# Designing a minibinder against a helical face of Holdemania subunit IIA

The target, the PTS lactose/cellobiose transporter subunit IIA from Holdemania, poses a problem of mixed chemistry. Its largely helical site sets methionine, isoleucine and leucine side chains among amides, a glutamate and a histidine. A binder has to cover the nonpolar surface without leaving the polar groups cut off from both water and hydrogen-bond partners.

Target sequence: MKYTNEDLNQVAMQIILHAGNGRTILNSIFEKLDENPEHFLKEAKKEITEAHKLQTGVLQTTINDDNFHPTLLFSHAQDTLMSIYSEYHTTVNLLKLKRFLQDQPHE

Starting minibinder, 92 residues: SLEEIIRELRRLAQRFIELEKGPGMSSDDARRAADELDRIARSARDSDVRDLLRSLARQLRRSVAGDGVPFNPSDVIRLIDAIILIAEEVAQ

Co-folded model of the target and the binder:
């Protein structure tokens, strides 16, 4: 299967949308600190996973195509996805820190 | 000019910021945005910028037709912001 530039741009837009949805869900954790964050982490991970599947699908389809050249939007979509993976990991670490601080014996 | 295109894109994004606060995005809002993006694309001299604007217009029309990822106002804002960033990168 070959990707035209238009095909790549359409996939790139889908990656950006899924990644953006994941970011919005991650940010809602910090808007709703009194709520259990696990639901939000799970839903954000689902969106990030969908974006990752789209990226991986392009890379696997084009692995042997010497003429494959990503579009500017597809490259931006990859960068956006990488940034949101980092935000996800950071959010998990912040929640671990918050739990540690809440569990400290303070009288 | 590129500055004019970015200004028009920011104006379009501002309309969707207002929709996000209020009534939400109708099929007519999405179709009108797609038409506006095509109009802006016709004035773009850079072929990469022109292709990006036409690609977004196509994505909006696919969403209205029930094909592809459904759009809300924040989705449109995110995609417009991505195009502005790329357009500014190309200008350097």
């Amino acid at each position: 299967m070959k990707y035209t530039n238009e095909d790549l741009n359409q996939v790139a837009m889908q990656i950006i949308l899924h990644a953006g949805n994941g970011r919005t869900i991650l940010n809602s954790i910090f808007e709703k600190l009194d709520e259990n964050p696990e639901h939000f982490l799970k839903e954000a991970k689902k969106e990030i996973t969908e974006a990752h599947k789209l990226q991986t699908g392009v890379l696997q389809t084009t692995i042997n195509d010497d003429n494959f050249h990503p579009t500017l939007l597809f490259s931006h979509a990859q960068d956006t996805l990488m940034s949101i993976y980092s935000e996800y990991h950071t959010t998990v670490n912040l929640l671990k820190l918050k739990r540690f601080l809440q569990d400290q014996p303070h009288e | 000019s590129l500055e004019e295109i970015i200004r028009e894109l920011r104006r379009l994004a501002q309309r969707f910021i207002e929709l996000e606060k209020g009534p939400g995005m109708s099929s007519d809002d999405a179709r009108r945005a797609a038409d506006e993006l095509d109009r802006i694309a016709r004035s773009a001299r850079d072929s990469d910028v022109r292709d990006l604007l036409r690609s977004l217009a196509r994505q909006l029309r696919r969403s209205v037709a029930g094909d592809g990822v459904p759009f809300n106002p924040s989705d449109v804002i995110r995609l417009i912001d991505a195009i502005i960033l790329i357009a500014e990168e190309v200008a350097q």

All structures here are modeled, and every verdict on binding is a prediction drawn from them, not a measurement.

The binder meets the site mainly through helices 3 and 4 and the loop between them. Each design is made from, and compared with, the best one so far, called the reference. Its mutations carry forward only if it becomes the new reference.

## Helix 4 and its surroundings

The first design carries I86Y, in helix 4, where the binder's Ile86 rests against target Leu72, Leu73 and His76. It underperforms the starting design in silico. The model cannot place this variant reliably, so its contacts are unknown, though tyrosine may be too large for the space.

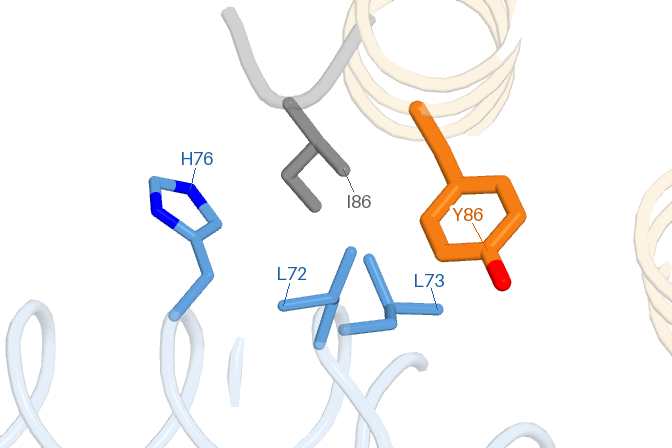
I86Y beside target Leu72, Leu73 and His76, with the old side chain in gray, the new one in orange and target residues in blue. Here and below, any dashes link polar atoms that lie close in one sampled model; some don't hold up in repeat predictions, and the text doesn't count them.

L85D alters the neighboring binder residue, a leucine that only grazes target His76. The mutation is predicted to strengthen binding greatly, and this design becomes the reference. Asp85 lies against His76, while binder Ser55 gains contact with target Asn9, and binder Arg78 with target Leu17 and the Gly20 backbone. A polar side chain plausibly suits the histidine ring better than leucine does.

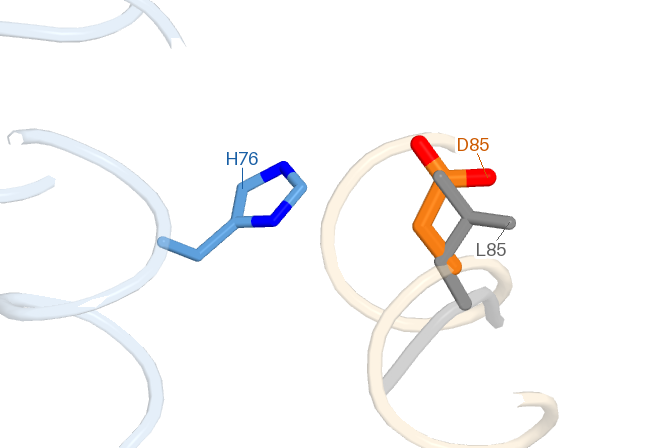
L85D next to target His76.

The next design combines Q59L in helix 3 with D75H and R78Y in helix 4. In the reference, Gln59 touches target Gln10 and Met13, Asp75 touches Leu17, and Arg78 runs along Leu17 and Gly20, hydrogen-bonding to Thr24 and the Gly20 backbone. By the model, the variant is far less likely to bind. Leu59 keeps only Met13, His75 adds a hydrogen bond to target Asn21, and Tyr78 retains Thr24 but loses Leu17 and the backbone bond. Arginine's reach may be missed, but the mutations cannot be judged separately.

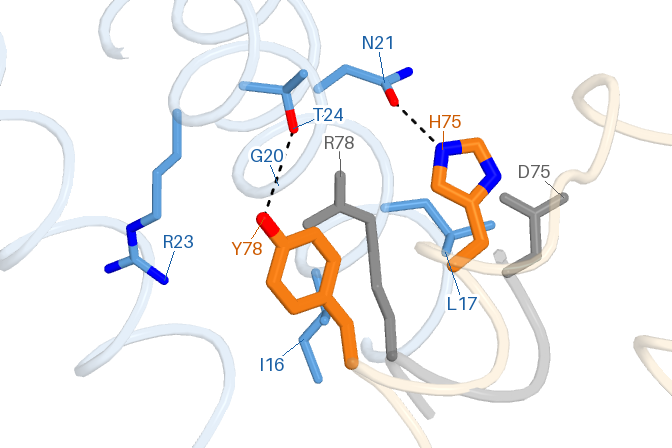
R78Y and D75H near target Leu17, Gly20, Asn21 and Thr24.

A82L enlarges a helix 4 alanine that lies just within reach of target Ile16, Leu73 and His76. Predicted binding weakens sharply. Leu82 meets His76, but binder Asp48 loses target Leu72 and binder Ser55 trades Asn9 for other contacts. The added bulk probably disturbs how both helices sit.

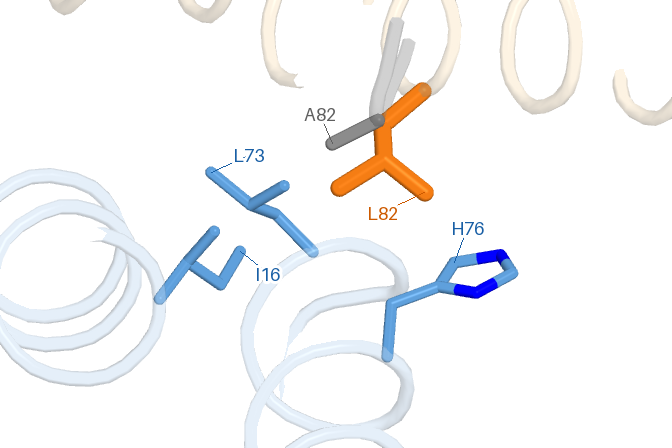
A82L among target Ile16, Leu73 and His76.

D85Y replaces the binder aspartate that contacts target His76. The design performs about as well as the reference in silico, so Asp85 stays. Tyr85 also lies against His76, suggesting that engaging the histidine matters more than carrying a negative charge.

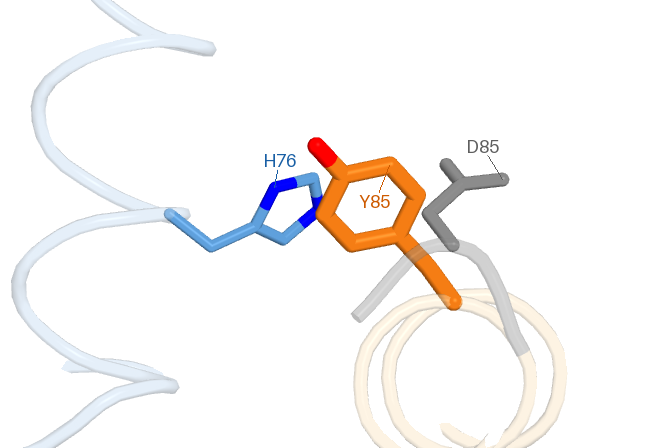
D85Y alongside target His76.

D48E and V49I in helix 3 come together with L79F in helix 4. Asp48 touches target Leu72, Val49 has no lasting target contact, and Leu79 nestles among target Met13, Ile16 and Leu17. The combination is predicted to impair binding severely. Glu48 adds a hydrogen bond to the Leu72 backbone, Ile49 remains unengaged, and Phe79 loses Leu17. A rigid ring may fit that nonpolar patch poorly, although this design does not isolate it.

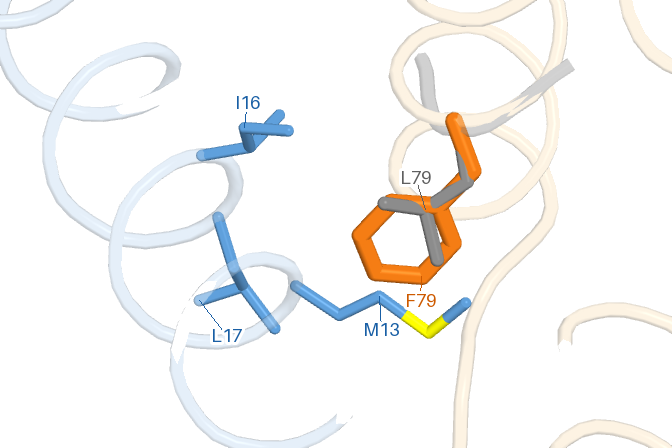
L79F against target Met13, Ile16 and Leu17.

I86L moves the branch point of the binder side chain that spans target Leu72, Leu73 and His76. This design is less likely to bind, by the model. Leu86 gives up Leu72, and binder Asp85 comes away from His76. Since the two residues are isomers, shape seems to count here as well as hydrophobicity.

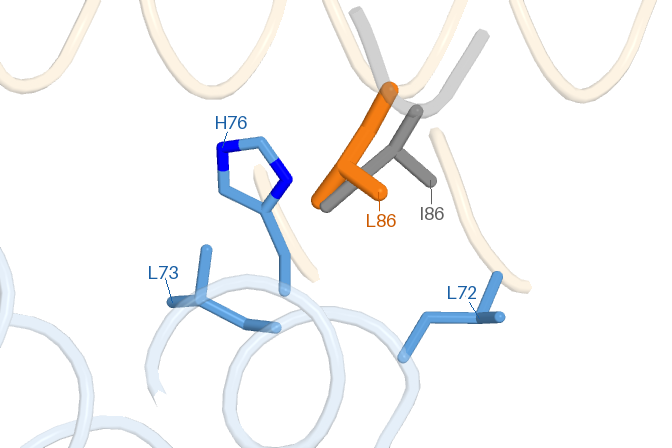
I86L with target Leu72, Leu73 and His76.

## The loop and its flanking helices

F71L changes a binder loop phenylalanine that leans on target Leu17. The design outperforms the reference in silico and takes its place, carrying L85D along. Leu71 only brushes Leu17. Elsewhere, binder Arg78 gains target Ile16, while binder Leu56 and Gln59 lose Met13 and Gln10, respectively. These contacts do not readily explain the gain.

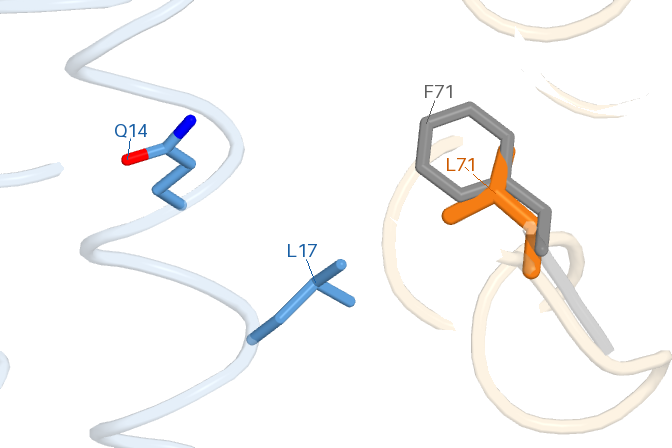
F71L near target Gln14 and Leu17.

L52M, L79K and D85Q alter separate parts of the interface: Leu52 of helix 3 touches target Leu73, Leu79 covers Met13, Ile16 and Leu17, and Asp85 meets His76. Together they are predicted to weaken binding greatly, and no dependable bound arrangement emerges. Burying lysine's charge in a nonpolar patch is a likely cost, though the other mutations may contribute.

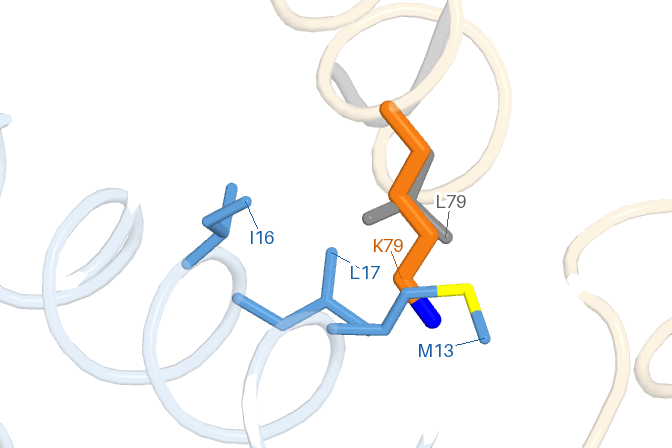
L79K, laid onto the reference pose, with target Met13, Ile16 and Leu17.

A82T puts a small, branched side chain in place of binder Ala82, which lightly touches target Ile16 and His76. The design underperforms in silico. Thr82 contacts His76 while binder Asp85 loses it, so threonine may be crowding out a useful neighbor.

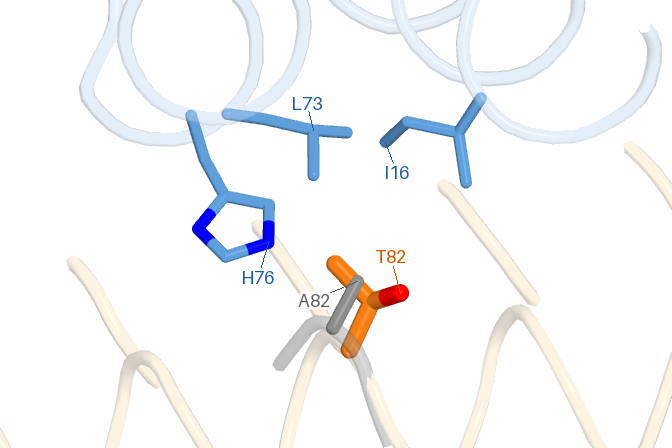
A82T facing target Ile16, Leu73 and His76.

A82I places a larger, wholly nonpolar group at the same spot beside target Ile16 and His76. By the model, binding becomes much less likely. Ile82 reaches both residues, but binder Arg78 pulls away from target Ile16 and Leu17. Taken with leucine and threonine, this suggests a penalty that grows with size.

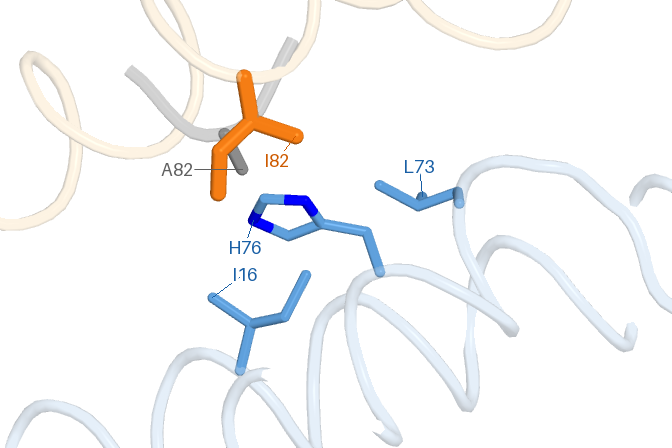
A82I beside target Ile16, Leu73 and His76.

L52R introduces a charge where binder Leu52 rests on target Leu73. The mutation is predicted to impair binding badly, and the model finds no trustworthy placement for the binder. A long cationic side chain is probably hard to accommodate against this leucine.

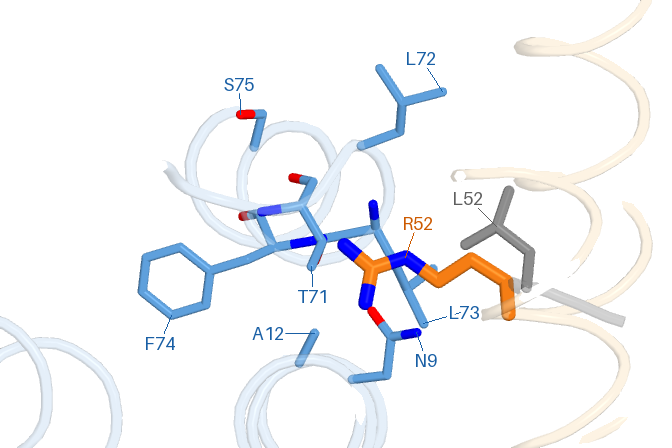
L52R, laid onto the reference pose, near target Asn9, Ala12, Leu72 and Leu73.

D85L restores the starting leucine in place of the binder aspartate at target His76. The design underperforms by a wide margin in silico. Leu85 again scarcely reaches the histidine, and binder Arg62 and Arg78 lose their links to target Gln10 and Leu17, respectively. This supports the inference that position 85 helps by engaging His76.

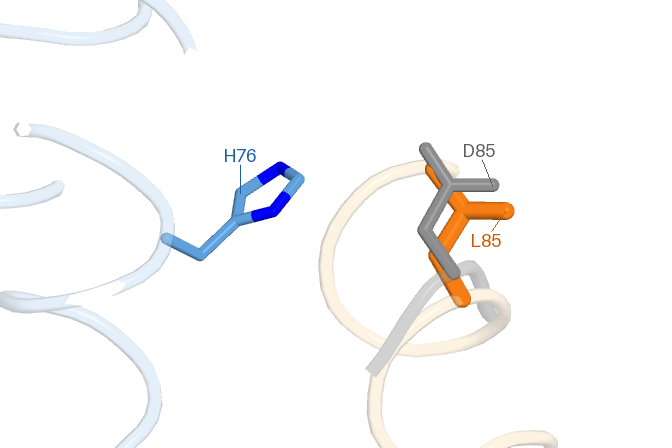
D85L next to target His76.

## Helix 3, the loop and the polar margins

One design joins L52A and Q59M in helix 3 with V69N in the loop. Beforehand, Leu52 touches target Leu73, Gln59 touches Met13, and Val69 touches Gln14. The set is predicted to improve binding, and all three mutations enter the reference. Ala52 only skims target Asn9 and Leu73, Met59 stays on Met13, and Asn69 makes no persistent contact. Binder Asp48 gains a hydrogen bond to the target Leu72 backbone and binder Leu56 regains Met13, though Arg62 loses its bond to target Gln10. Helix 3 may settle more comfortably, but no single mutation can take the credit.

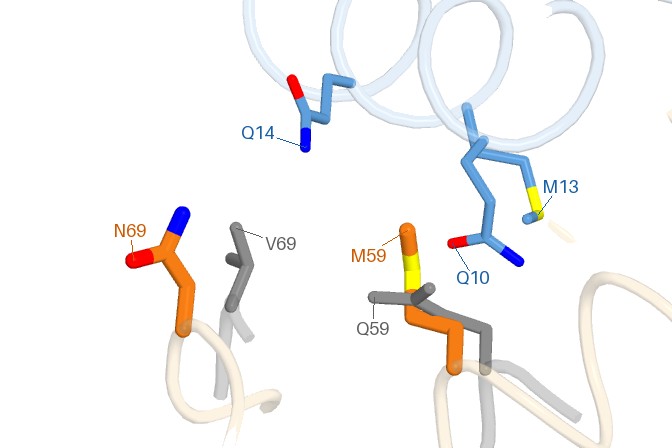
Q59M and V69N with target Gln10, Met13 and Gln14.

D48W, S55Y and D75F exchange small polar binder residues for aromatics. Asp48 holds target Leu72, Ser55 of helix 3 hydrogen-bonds with target Glu6, Asn9 and Gln10, and Asp75 touches Leu17. The result is far less likely to bind, by the model. The binder shifts: Trp48 makes only glancing contacts, Tyr55 lies across target Gln10, Met13 and Gln14, and Phe75 moves to Asn21. The hydrogen bonds from positions 48 and 55 disappear, as does the salt bridge between binder Arg58 and target Glu6. The combined bulk probably displaces this polar network.

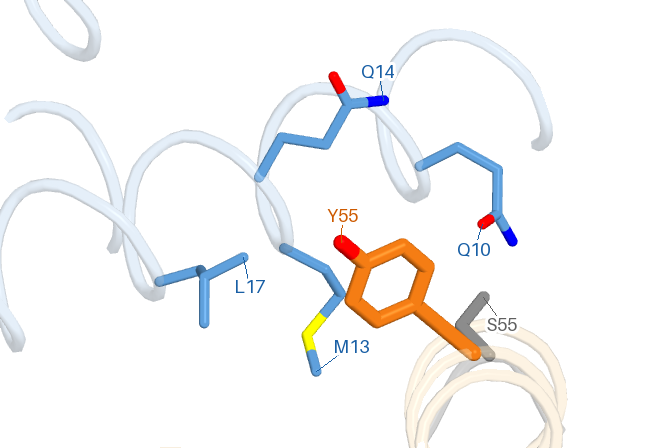
S55Y, with the old binder laid onto the new pose, near target Gln10, Met13, Gln14 and Leu17.

L71Y returns a ring to the binder loop, where Leu71 brushes target Leu17. Predicted binding is essentially unchanged, and Leu71 is kept. Tyr71 contacts Leu17 and hydrogen-bonds to target Gln14. That bond might offset whatever disfavors phenylalanine here.

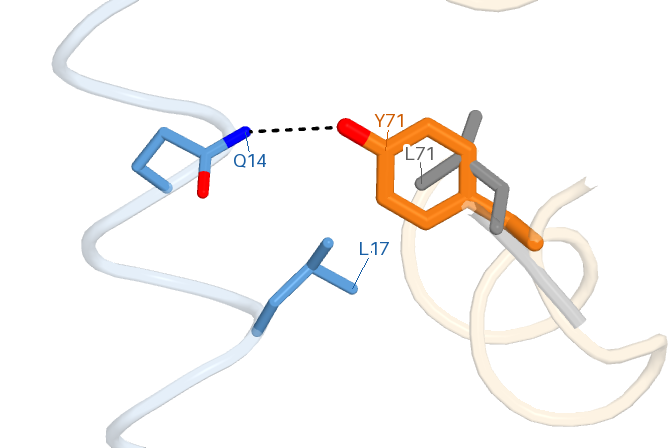
L71Y beside target Gln14 and Leu17.

D48T, D75I and R78L each remove a binder charge. Asp48 bonds to the target Leu72 backbone, Asp75 touches Leu17, and Arg78 stretches over Ile16 and Leu17 to bond with Gly20 and Thr24. The design underperforms heavily in silico. Ile75 spreads over target Leu17, Gly20 and Asn21, but Thr48 touches Leu72 without the hydrogen bond, and Leu78 keeps only Ile16. Extra nonpolar contact apparently cannot replace the lost bonds, although each mutation's share is unknown.

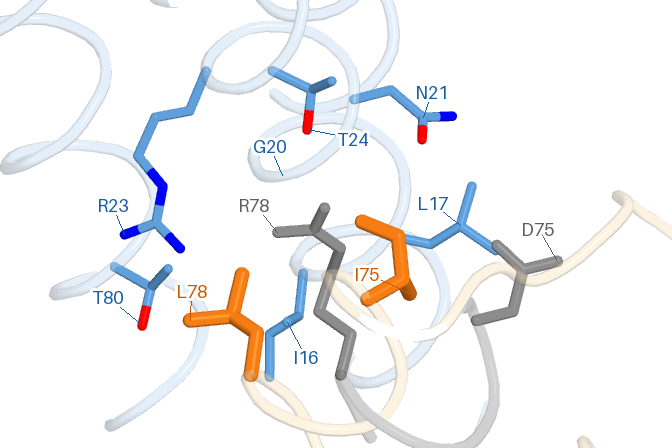
R78L and D75I near target Ile16, Leu17, Gly20, Asn21 and Thr24.

D48E, now on its own, lengthens the binder aspartate that bonds to the target Leu72 backbone. The model finds it about equally likely to bind, so Asp48 remains. Glu48 preserves the bond and also touches target Thr71. Either acid seems to serve, which points toward L79F or V49I in the earlier combination.

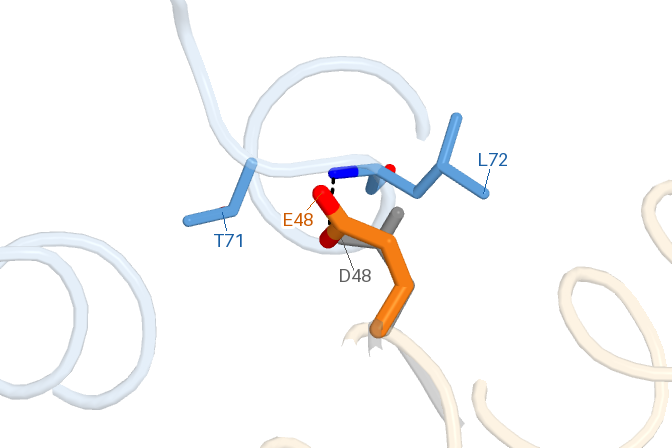
D48E with target Thr71 and Leu72.

R62Y replaces a helix 3 arginine that by now only grazes target Gln10. It is predicted neither to strengthen nor to weaken binding appreciably, and the reference stands. Tyr62 has no stable target contact, consistent with a peripheral position.

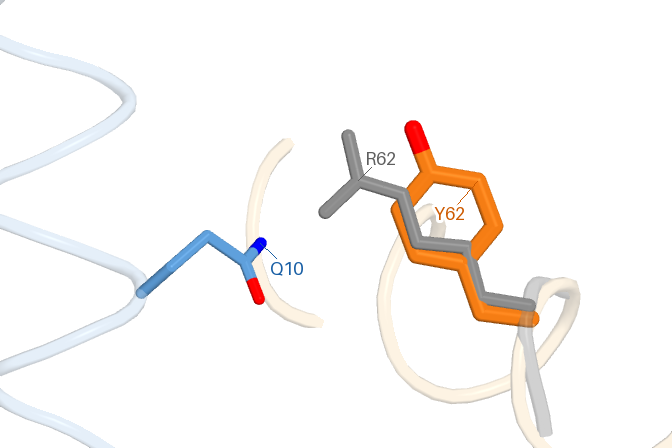
R62Y near target Gln10.

## The whole interface

The best design carries L52A, Q59M, V69N, F71L and L85D. It far outperforms the starting design in silico, and its interface is modeled with confidence.

Final sequence: SLEEIIRELRRLAQRFIELEKGPGMSSDDARRAADELDRIARSARDSDVRDALRSLARMLRRSVAGDGNPLNPSDVIRLIDAIIDIAEEVAQ

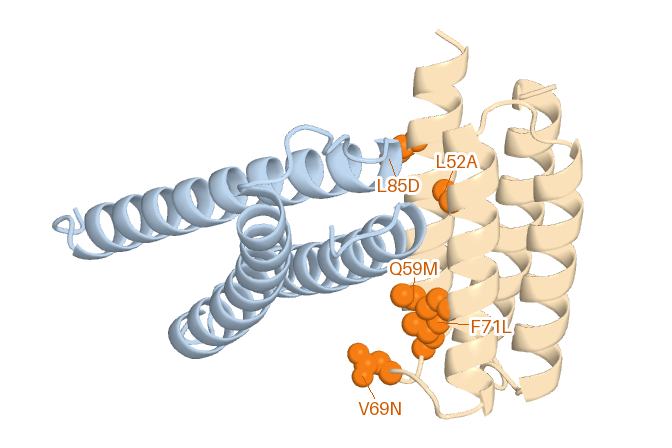
The final complex, with the target in pale blue, the binder in pale orange and side chains that differ from the start as orange spheres.

The predictions favor a closely fitted nonpolar center: binder Leu79 on target Met13, Ile16 and Leu17, binder Leu56 and Met59 on Met13, and binder Ile86 across target Leu72, Leu73 and His76. Binder position 82 does best as alanine, and position 85 with a side chain that engages His76, such as aspartate or tyrosine.

Around that center, the favored designs keep their polar links. An acid at binder position 48 bonds to the target Leu72 backbone, binder Ser55 and Arg58 meet target Glu6, and binder Arg78 reaches target Gly20 and Thr24. The case for these rests largely on modeled contacts and combined mutations. Binder positions 62 and 71 allow more freedom, with leucine or tyrosine preferred to phenylalanine at 71.

The model disfavors added bulk at binder position 82, leucine at 85, leucine or tyrosine at 86, and arginine at 52. On the weaker evidence of combinations, it also argues against lysine or phenylalanine at 79, replacing Arg78, and loading positions 48, 55 and 75 with aromatic rings.